The target is a bacterial arsenic operon regulator, a DNA-binding protein that controls arsenic resistance genes.

Target sequence: MDKPTATKVFESLASGIRLDVWRLLVKAGLNGMVAGQLATELDLAPNTLSFHLKAMLHAGLVSVEQEGRFLRYRANIPLMLDLIGYLTEECCQGQPEQCADLRKSAGCCEAVLPPLSTTTEK

The starting design is a 90-residue minibinder: SPVLLQRVKDLGLTLMNRIGQYVNDNDQDIPRDVEDVFNEFGDDIEQGGKNLQKIFDKVKRVLKKKDPDAYDDVQDQLDKVQDAIDAFLQ

The site is mostly helical. One stretch of the target contributes Lys8, Glu11, Ser12, Ala14, Ser15, Ile17 and Arg18, and another contributes Ala45, Asn47, Thr48, Ser50, Phe51, His52, Lys54, Ala55, His58 and Ala59. The binder faces them with its first two helices and the connecting loop. All structures and binding outcomes here are predicted rather than measured. Each round mutates the best design so far, called the reference, and is judged against it.

## Round 1: Asp29 to Asn

Mutating Asp29 to Asn in the binder's loop is predicted to be tolerated. Either residue rests against target Ala45 and hydrogen bonds to Thr48, so the negative charge appears dispensable. With no advantage to the amide, the reference keeps Asp29.

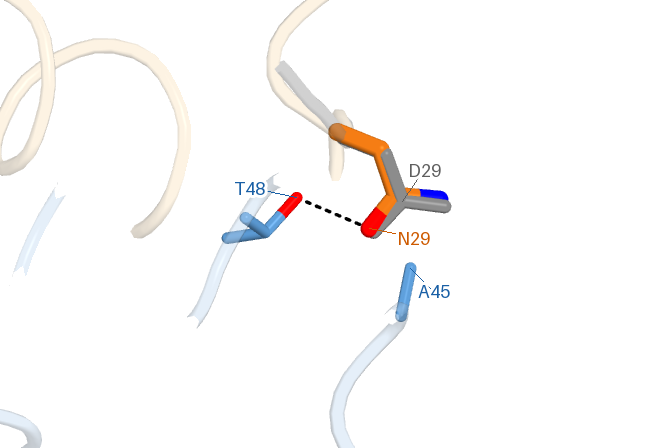
Binder Asp29 to Asn, with the old side chain in gray, the new one in orange, and target Ala45 and Thr48 in blue. Each close-up shows one of several predicted models, with close polar atoms joined by dashes; only those that persist from model to model count as bonds in the text.

## Round 2: Asn17 to Glu

Asn17 to Glu, in helix 1 of the binder, gives a large predicted loss. Asn17 lies against target Arg18, which might seem to invite an acid, yet the variant cannot be placed on the target with confidence. The longer side chain may simply not fit, whatever its charge, and Asn17 stays.

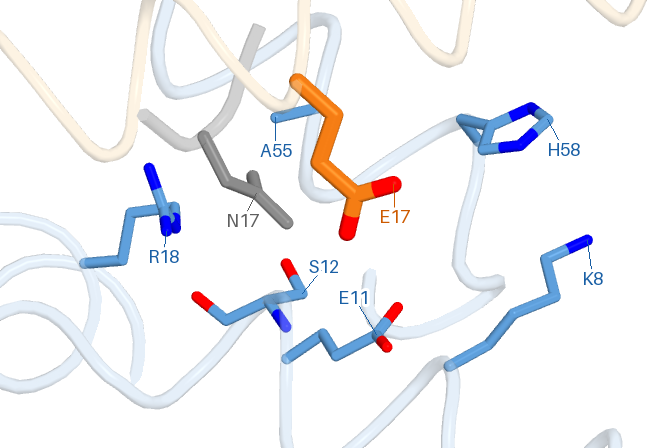
Binder Asn17 to Glu, with target residues including Glu11, Ser12 and Arg18.

## Round 3: Leu13 to Ile

Changing Leu13 to Ile in helix 1 is predicted to improve binding. Leucine touches target Ala55, His58 and Ala59. Isoleucine gives up Ala55 but keeps the others, and binder Lys9 now also meets His58. Both side chains are hydrophobic and equal in size, so the benefit probably comes from shape, with isoleucine branching closer to the backbone. This variant becomes the reference.

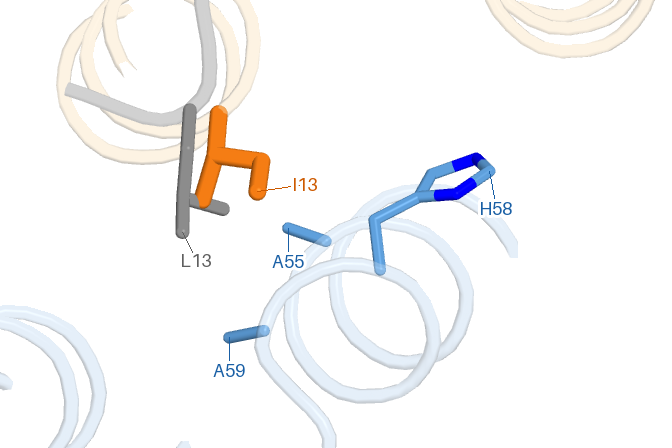
Binder Leu13 to Ile beside target Ala55, His58 and Ala59.

## Round 4: Asp10 to Tyr and Ile19 to Asn

With Asp10 to Tyr and Ile19 to Asn, both in helix 1, predicted affinity falls sharply. In the reference, Asp10 forms a salt bridge with target Lys8, and Ile19 sits against target Phe51. Tyrosine removes the charge and asparagine puts a polar group beside an aromatic ring. Either could be responsible, and the variant has no reliable pose to inspect. Neither is kept.

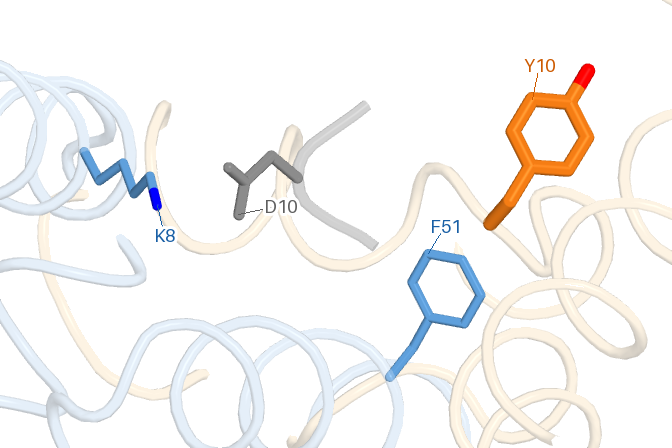
Binder Asp10 to Tyr, overlaid on the reference pose, with target Lys8 and Phe51.

## Round 5: Ile30 to Tyr and Val34 to Glu

Ile30 to Tyr in the loop, together with Val34 to Glu in helix 2, is predicted to be severely damaging. Ile30 nestles against target Thr48 and Phe51 while its backbone hydrogen bonds to Thr48, and Val34 just grazes Phe51. No convincing complex emerges for the variant, so it is dropped. Extra bulk in the loop or a charge near this hydrophobic patch could explain the result.

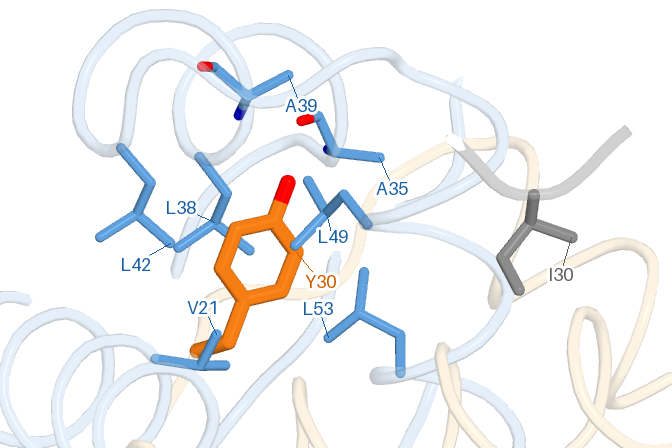
Binder Ile30 to Tyr, superimposed on the reference pose, with target residues including Leu42, Leu49 and Leu53.

## Round 6: Phe38 to Leu

Predicted affinity is far lower after mutating Phe38 to Leu in helix 2. The phenylalanine presses on target Phe51, and without it the binder's placement becomes uncertain. Since leucine is also hydrophobic, this single mutation suggests that the ring's reach or flat face matters. Phe38 remains.

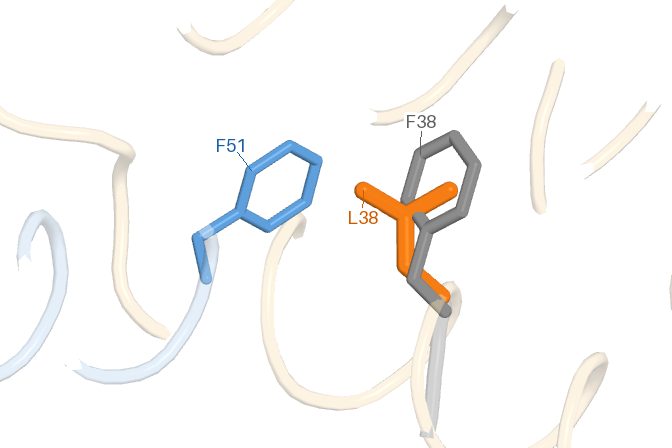
Binder Phe38 to Leu, laid onto the reference pose, with target Phe51.

## Round 7: Ile13 to Ala and Glu35 to Arg

Combining Ile13 to Ala in helix 1 with Glu35 to Arg in helix 2 is predicted to impair binding. Alanine loses target Ala59 and hardly reaches His58. Glu35 touches target Asn47 and hydrogen bonds to Ser50, whereas arginine touches both and moves the hydrogen bond to Asn47. Lost packing at binder position 13 is a plausible cause, though the pair cannot be separated. The reference is unchanged.

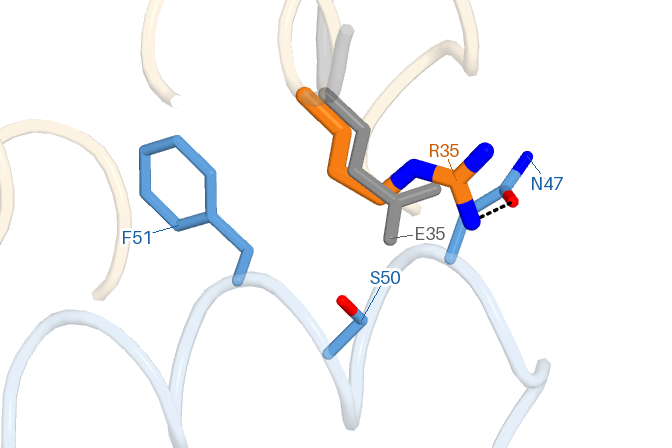
Binder Glu35 to Arg near target Asn47, Ser50 and Phe51.

## Round 8: Met16 to Tyr and Arg32 to Tyr

A large predicted loss follows Met16 to Tyr in helix 1 and Arg32 to Tyr in helix 2. Met16 fits among target Phe51, Lys54 and Ala55, while Arg32 only brushes Asn47. A rigid ring may be unable to occupy the space that flexible methionine fills, but there is no dependable pose to confirm this or to clear Tyr32. Both mutations are discarded.

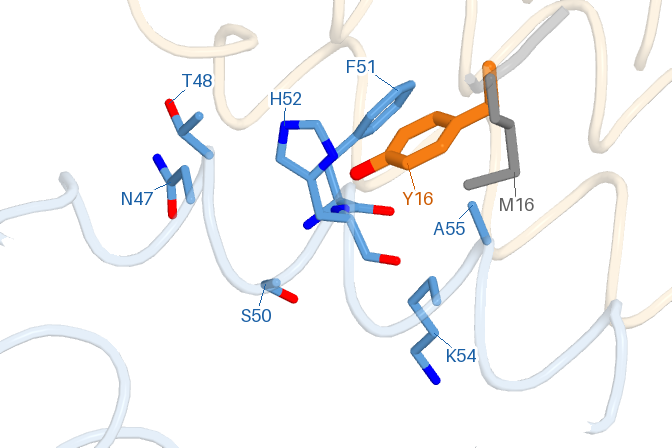
Binder Met16 to Tyr, overlaid on the reference pose, with target residues including Phe51, Lys54 and Ala55.

## Round 9: Asn17 to Thr

On its own, Asn17 to Thr is predicted to be highly damaging. Asparagine leans on target Arg18, and the threonine variant finds no well-defined binding position. Threonine is small, neutral and polar, so length and charge cannot be the whole story here. Taken with round 2, this points to a need for asparagine's particular amide geometry, and the reference retains it.

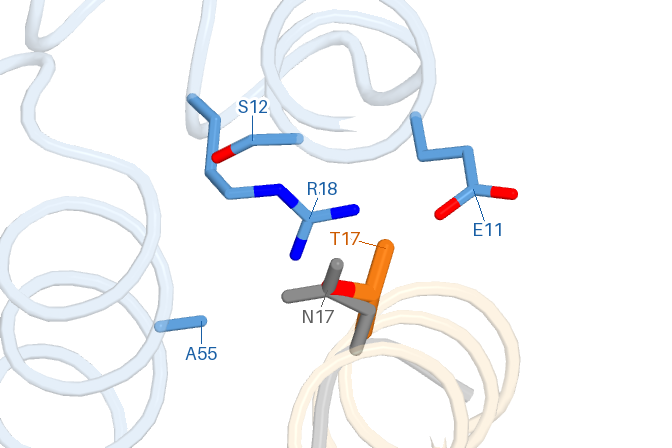
Binder Asn17 to Thr with target Glu11, Ser12, Arg18 and Ala55.

## Round 10: Ile19 to Leu and Ile30 to Phe

Predicted affinity falls steeply with Ile19 to Leu in helix 1 and Ile30 to Phe in the loop. Both isoleucines contact target Phe51, and although their replacements are hydrophobic too, the modelled complex is unreliable. Packing around that ring seems sensitive to shape, though either mutation could be at fault. Both isoleucines stay.

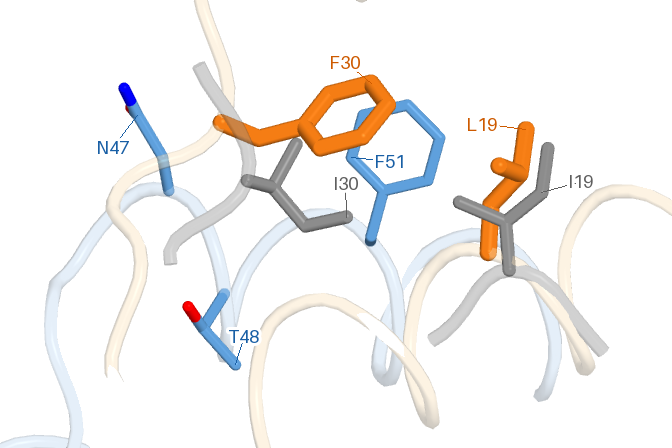
Binder Ile30 to Phe and Ile19 to Leu with target Asn47, Thr48 and Phe51.

## Round 11: Asn17 to Ala and Gln21 to Ser

Asn17 to Ala plus Gln21 to Ser, a turn apart on helix 1, is predicted to impair binding greatly. In the reference, Asn17 meets target Arg18 and Gln21 hydrogen bonds to target Ser15. The variant's contacts are too uncertain to read, and it is set aside. Losing Asn17 may be explanation enough, given rounds 2 and 9, but the serine could contribute.

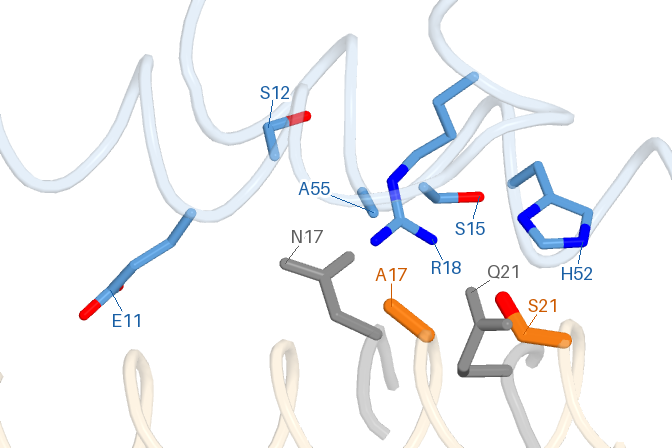
Binder Asn17 to Ala and Gln21 to Ser, with target residues including Glu11, Ser15 and Arg18.

## Round 12: Asn24 to Asp and Gly42 to Phe

Asn24 to Asp in helix 1 and Gly42 to Phe in helix 2 bring a large predicted gain. Asp24 keeps the contact with target Ile17 and adds a hydrogen bond to His52, a natural partner for a carboxylate. Phe42 lies against target His58, which glycine scarcely reaches.

Elsewhere, binder Asn39 gains a hydrogen bond to target Lys54. Binder Lys9 leaves His58, Gln21 loses its bond to Ser15, and Glu35 no longer rests on Asn47. With the interface shifting this widely, neither mutation can take sole credit. Both enter the reference.

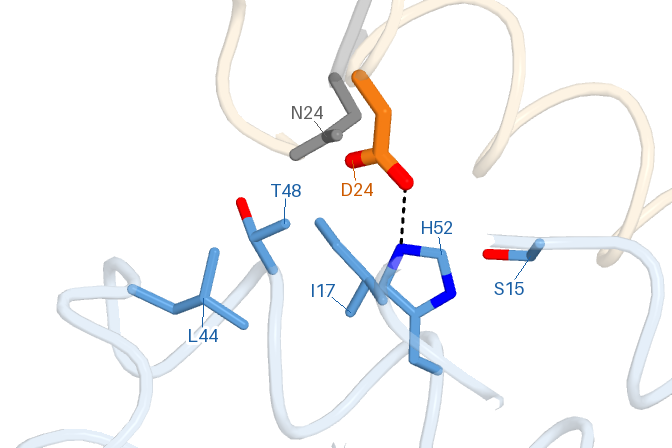
Binder Asn24 to Asp, with target residues including Ile17, Thr48 and His52.

## Round 13: Ile30 to Met and Phe42 to Ala

Predicted affinity is about the same with Ile30 to Met and Phe42 to Ala. Met30 preserves the backbone hydrogen bond to target Thr48 and the packing against Thr48 and Phe51. It also reaches Asn47, while binder Asp29 loses its bond to Thr48. Ala42 still touches target His58, which hints that the ring is dispensable and that Asp24 matters more in round 12, although Met30 could be masking a cost. The reference stands.

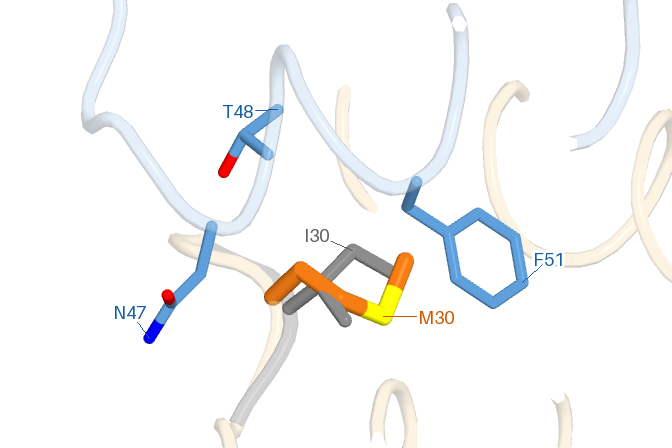
Binder Ile30 to Met beside target Asn47, Thr48 and Phe51.

## Round 14: Gln21 to Asp and Arg32 to Gln

The pairing of Gln21 to Asp in helix 1 with Arg32 to Gln in helix 2 is predicted to be advantageous. Gln21 by now only skims target Ala14 and Ser15, whereas Asp21 forms a salt bridge with Arg18. Arg32 in this reference touches and hydrogen bonds to target Asn47, and glutamine does the same. The new charge pair is the likelier explanation, though it is not tested alone. Both mutations are carried forward.

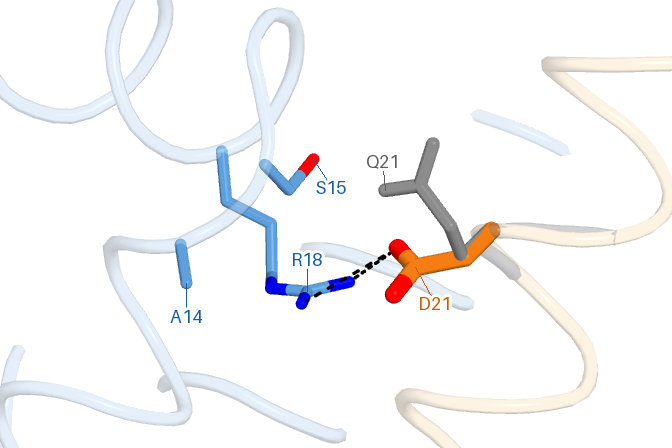
Binder Gln21 to Asp with target Ala14, Ser15 and Arg18.

## Round 15: Ile30 to Met and Asn39 to Asp

Ile30 to Met, this time with Asn39 to Asp in helix 2, is predicted to be tolerated. Met30 again adds contact with target Asn47, and Asp39 turns the hydrogen bond with target Lys54 into a salt bridge. Binder Glu35 also settles against target Ser50, Phe51 and Lys54. In exchange, target Glu11 loses its packing with Thr14 and its hydrogen bond with Asn17, and binder Asp29 loses its bond to Thr48. These changes may cancel out, and neither mutation is adopted.

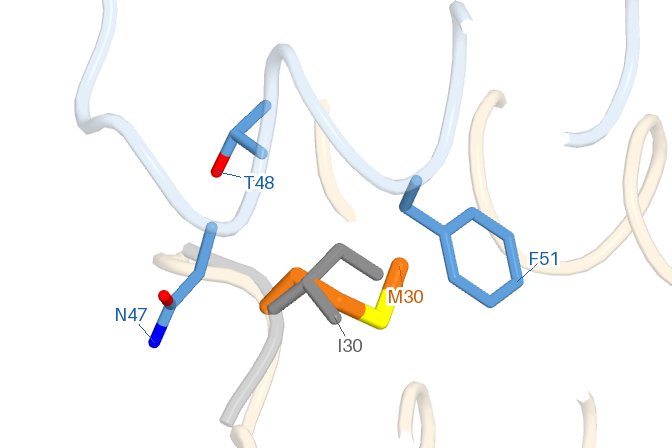
Binder Ile30 to Met, shown with target Asn47, Thr48 and Phe51.

## Round 16: Gly12 to Ala and Val34 to Leu

Gly12 to Ala in helix 1 and Val34 to Leu in helix 2 leave predicted affinity essentially unchanged. Binder position 12 makes no lasting target contact with either residue, and Leu34 lacks even valine's faint touch on target Phe51. Both positions appear peripheral, and the reference stays as it is.

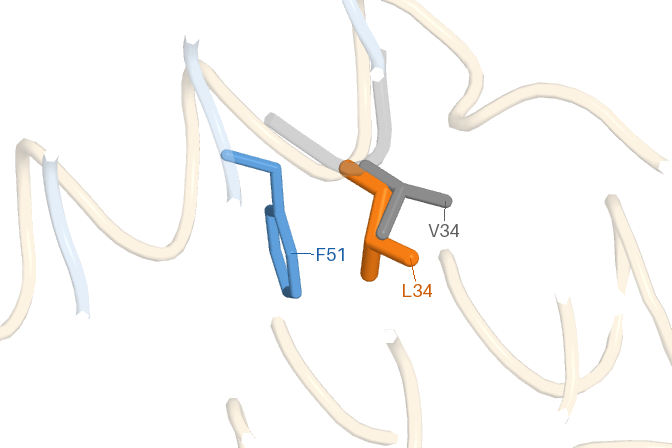
Binder Val34 to Leu with target Phe51.

## Round 17: Asn17 to Thr and Asp24 to Pro

When helix 1 carries Asn17 to Thr and Asp24 to Pro, predicted affinity is much lower. Thr17 still meets target Arg18 but lacks the hydrogen bond to Glu11 that Asn17 makes in this reference. Pro24 loses target Ile17 and His52, and proline may also distort the helix.

The backbone bond from binder Ile30 to Thr48 disappears too, as does the packing of Gln32 against Asn47. New hydrogen bonds from Asp21 to target Ser15 and from Asp29 to the Asn47 backbone apparently do not compensate. Threonine alone gives a large predicted loss in round 9, so proline's share is unknown. The variant is not kept.

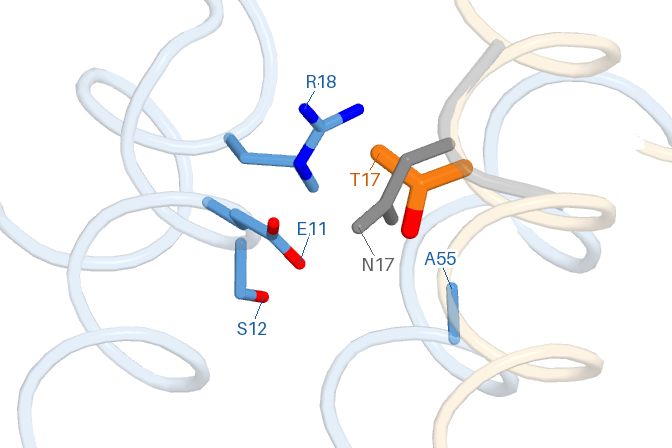
Binder Asn17 to Thr, shown with target Glu11, Ser12, Arg18 and Ala55.

## The final design

The best design overall is the one from round 14: SPVLLQRVKDLGITLMNRIGDYVDDNDQDIPQDVEDVFNEFFDDIEQGGKNLQKIFDKVKRVLKKKDPDAYDDVQDQLDKVQDAIDAFLQ

It carries Leu13 to Ile, Gln21 to Asp, Asn24 to Asp, Arg32 to Gln and Gly42 to Phe. Its predicted affinity is far higher than the starting design's, and its interface is modelled with confidence.

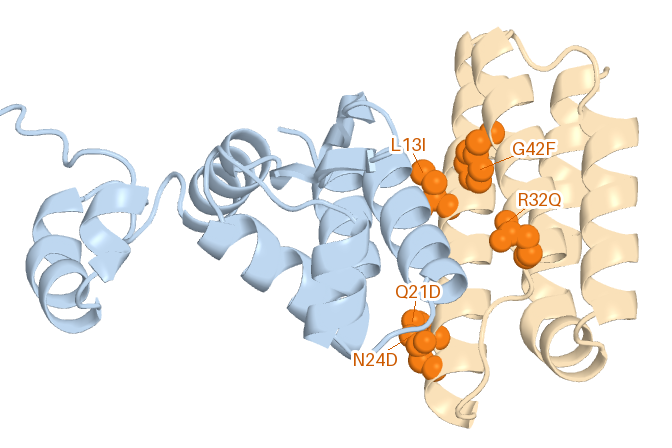
The final complex, with the target in pale blue, the binder in pale orange, and side chains that differ from the start as orange spheres.

## What this target wants from a binder

The predictions favor a closely fitted hydrophobic cluster around target Phe51, built from binder Met16, Ile19, Ile30 and Phe38. Position 38 prefers the aromatic ring to leucine, while position 30 appears to accept isoleucine or methionine, with its backbone bonded to target Thr48. Nearby, isoleucine is favored at binder position 13 against target His58 and Ala59, and position 42 seems able to meet His58 with either phenylalanine or alanine.

Around this cluster, the predictions favor short polar side chains with specific partners. Binder Asn17, beside target Glu11 and Arg18, is the clearest case. The best design also places aspartates at positions 10, 21 and 24, opposite target Lys8, Arg18 and His52 respectively, although the support for each comes from paired mutations. Polar residues at binder positions 29, 32, 35 and 39 supply hydrogen bonds to target Thr48, Asn47, Ser50 and Lys54.

The predictions argue against replacing binder Asn17 or shrinking Phe38 to leucine. Less directly, they disfavor aromatic rings at positions 16 and 30, substitutions at Asp10 and Ile19, alanine at 13, glutamate at 34 and proline at 24. At the center of this site, they favor matching a side chain's shape as well as its polarity.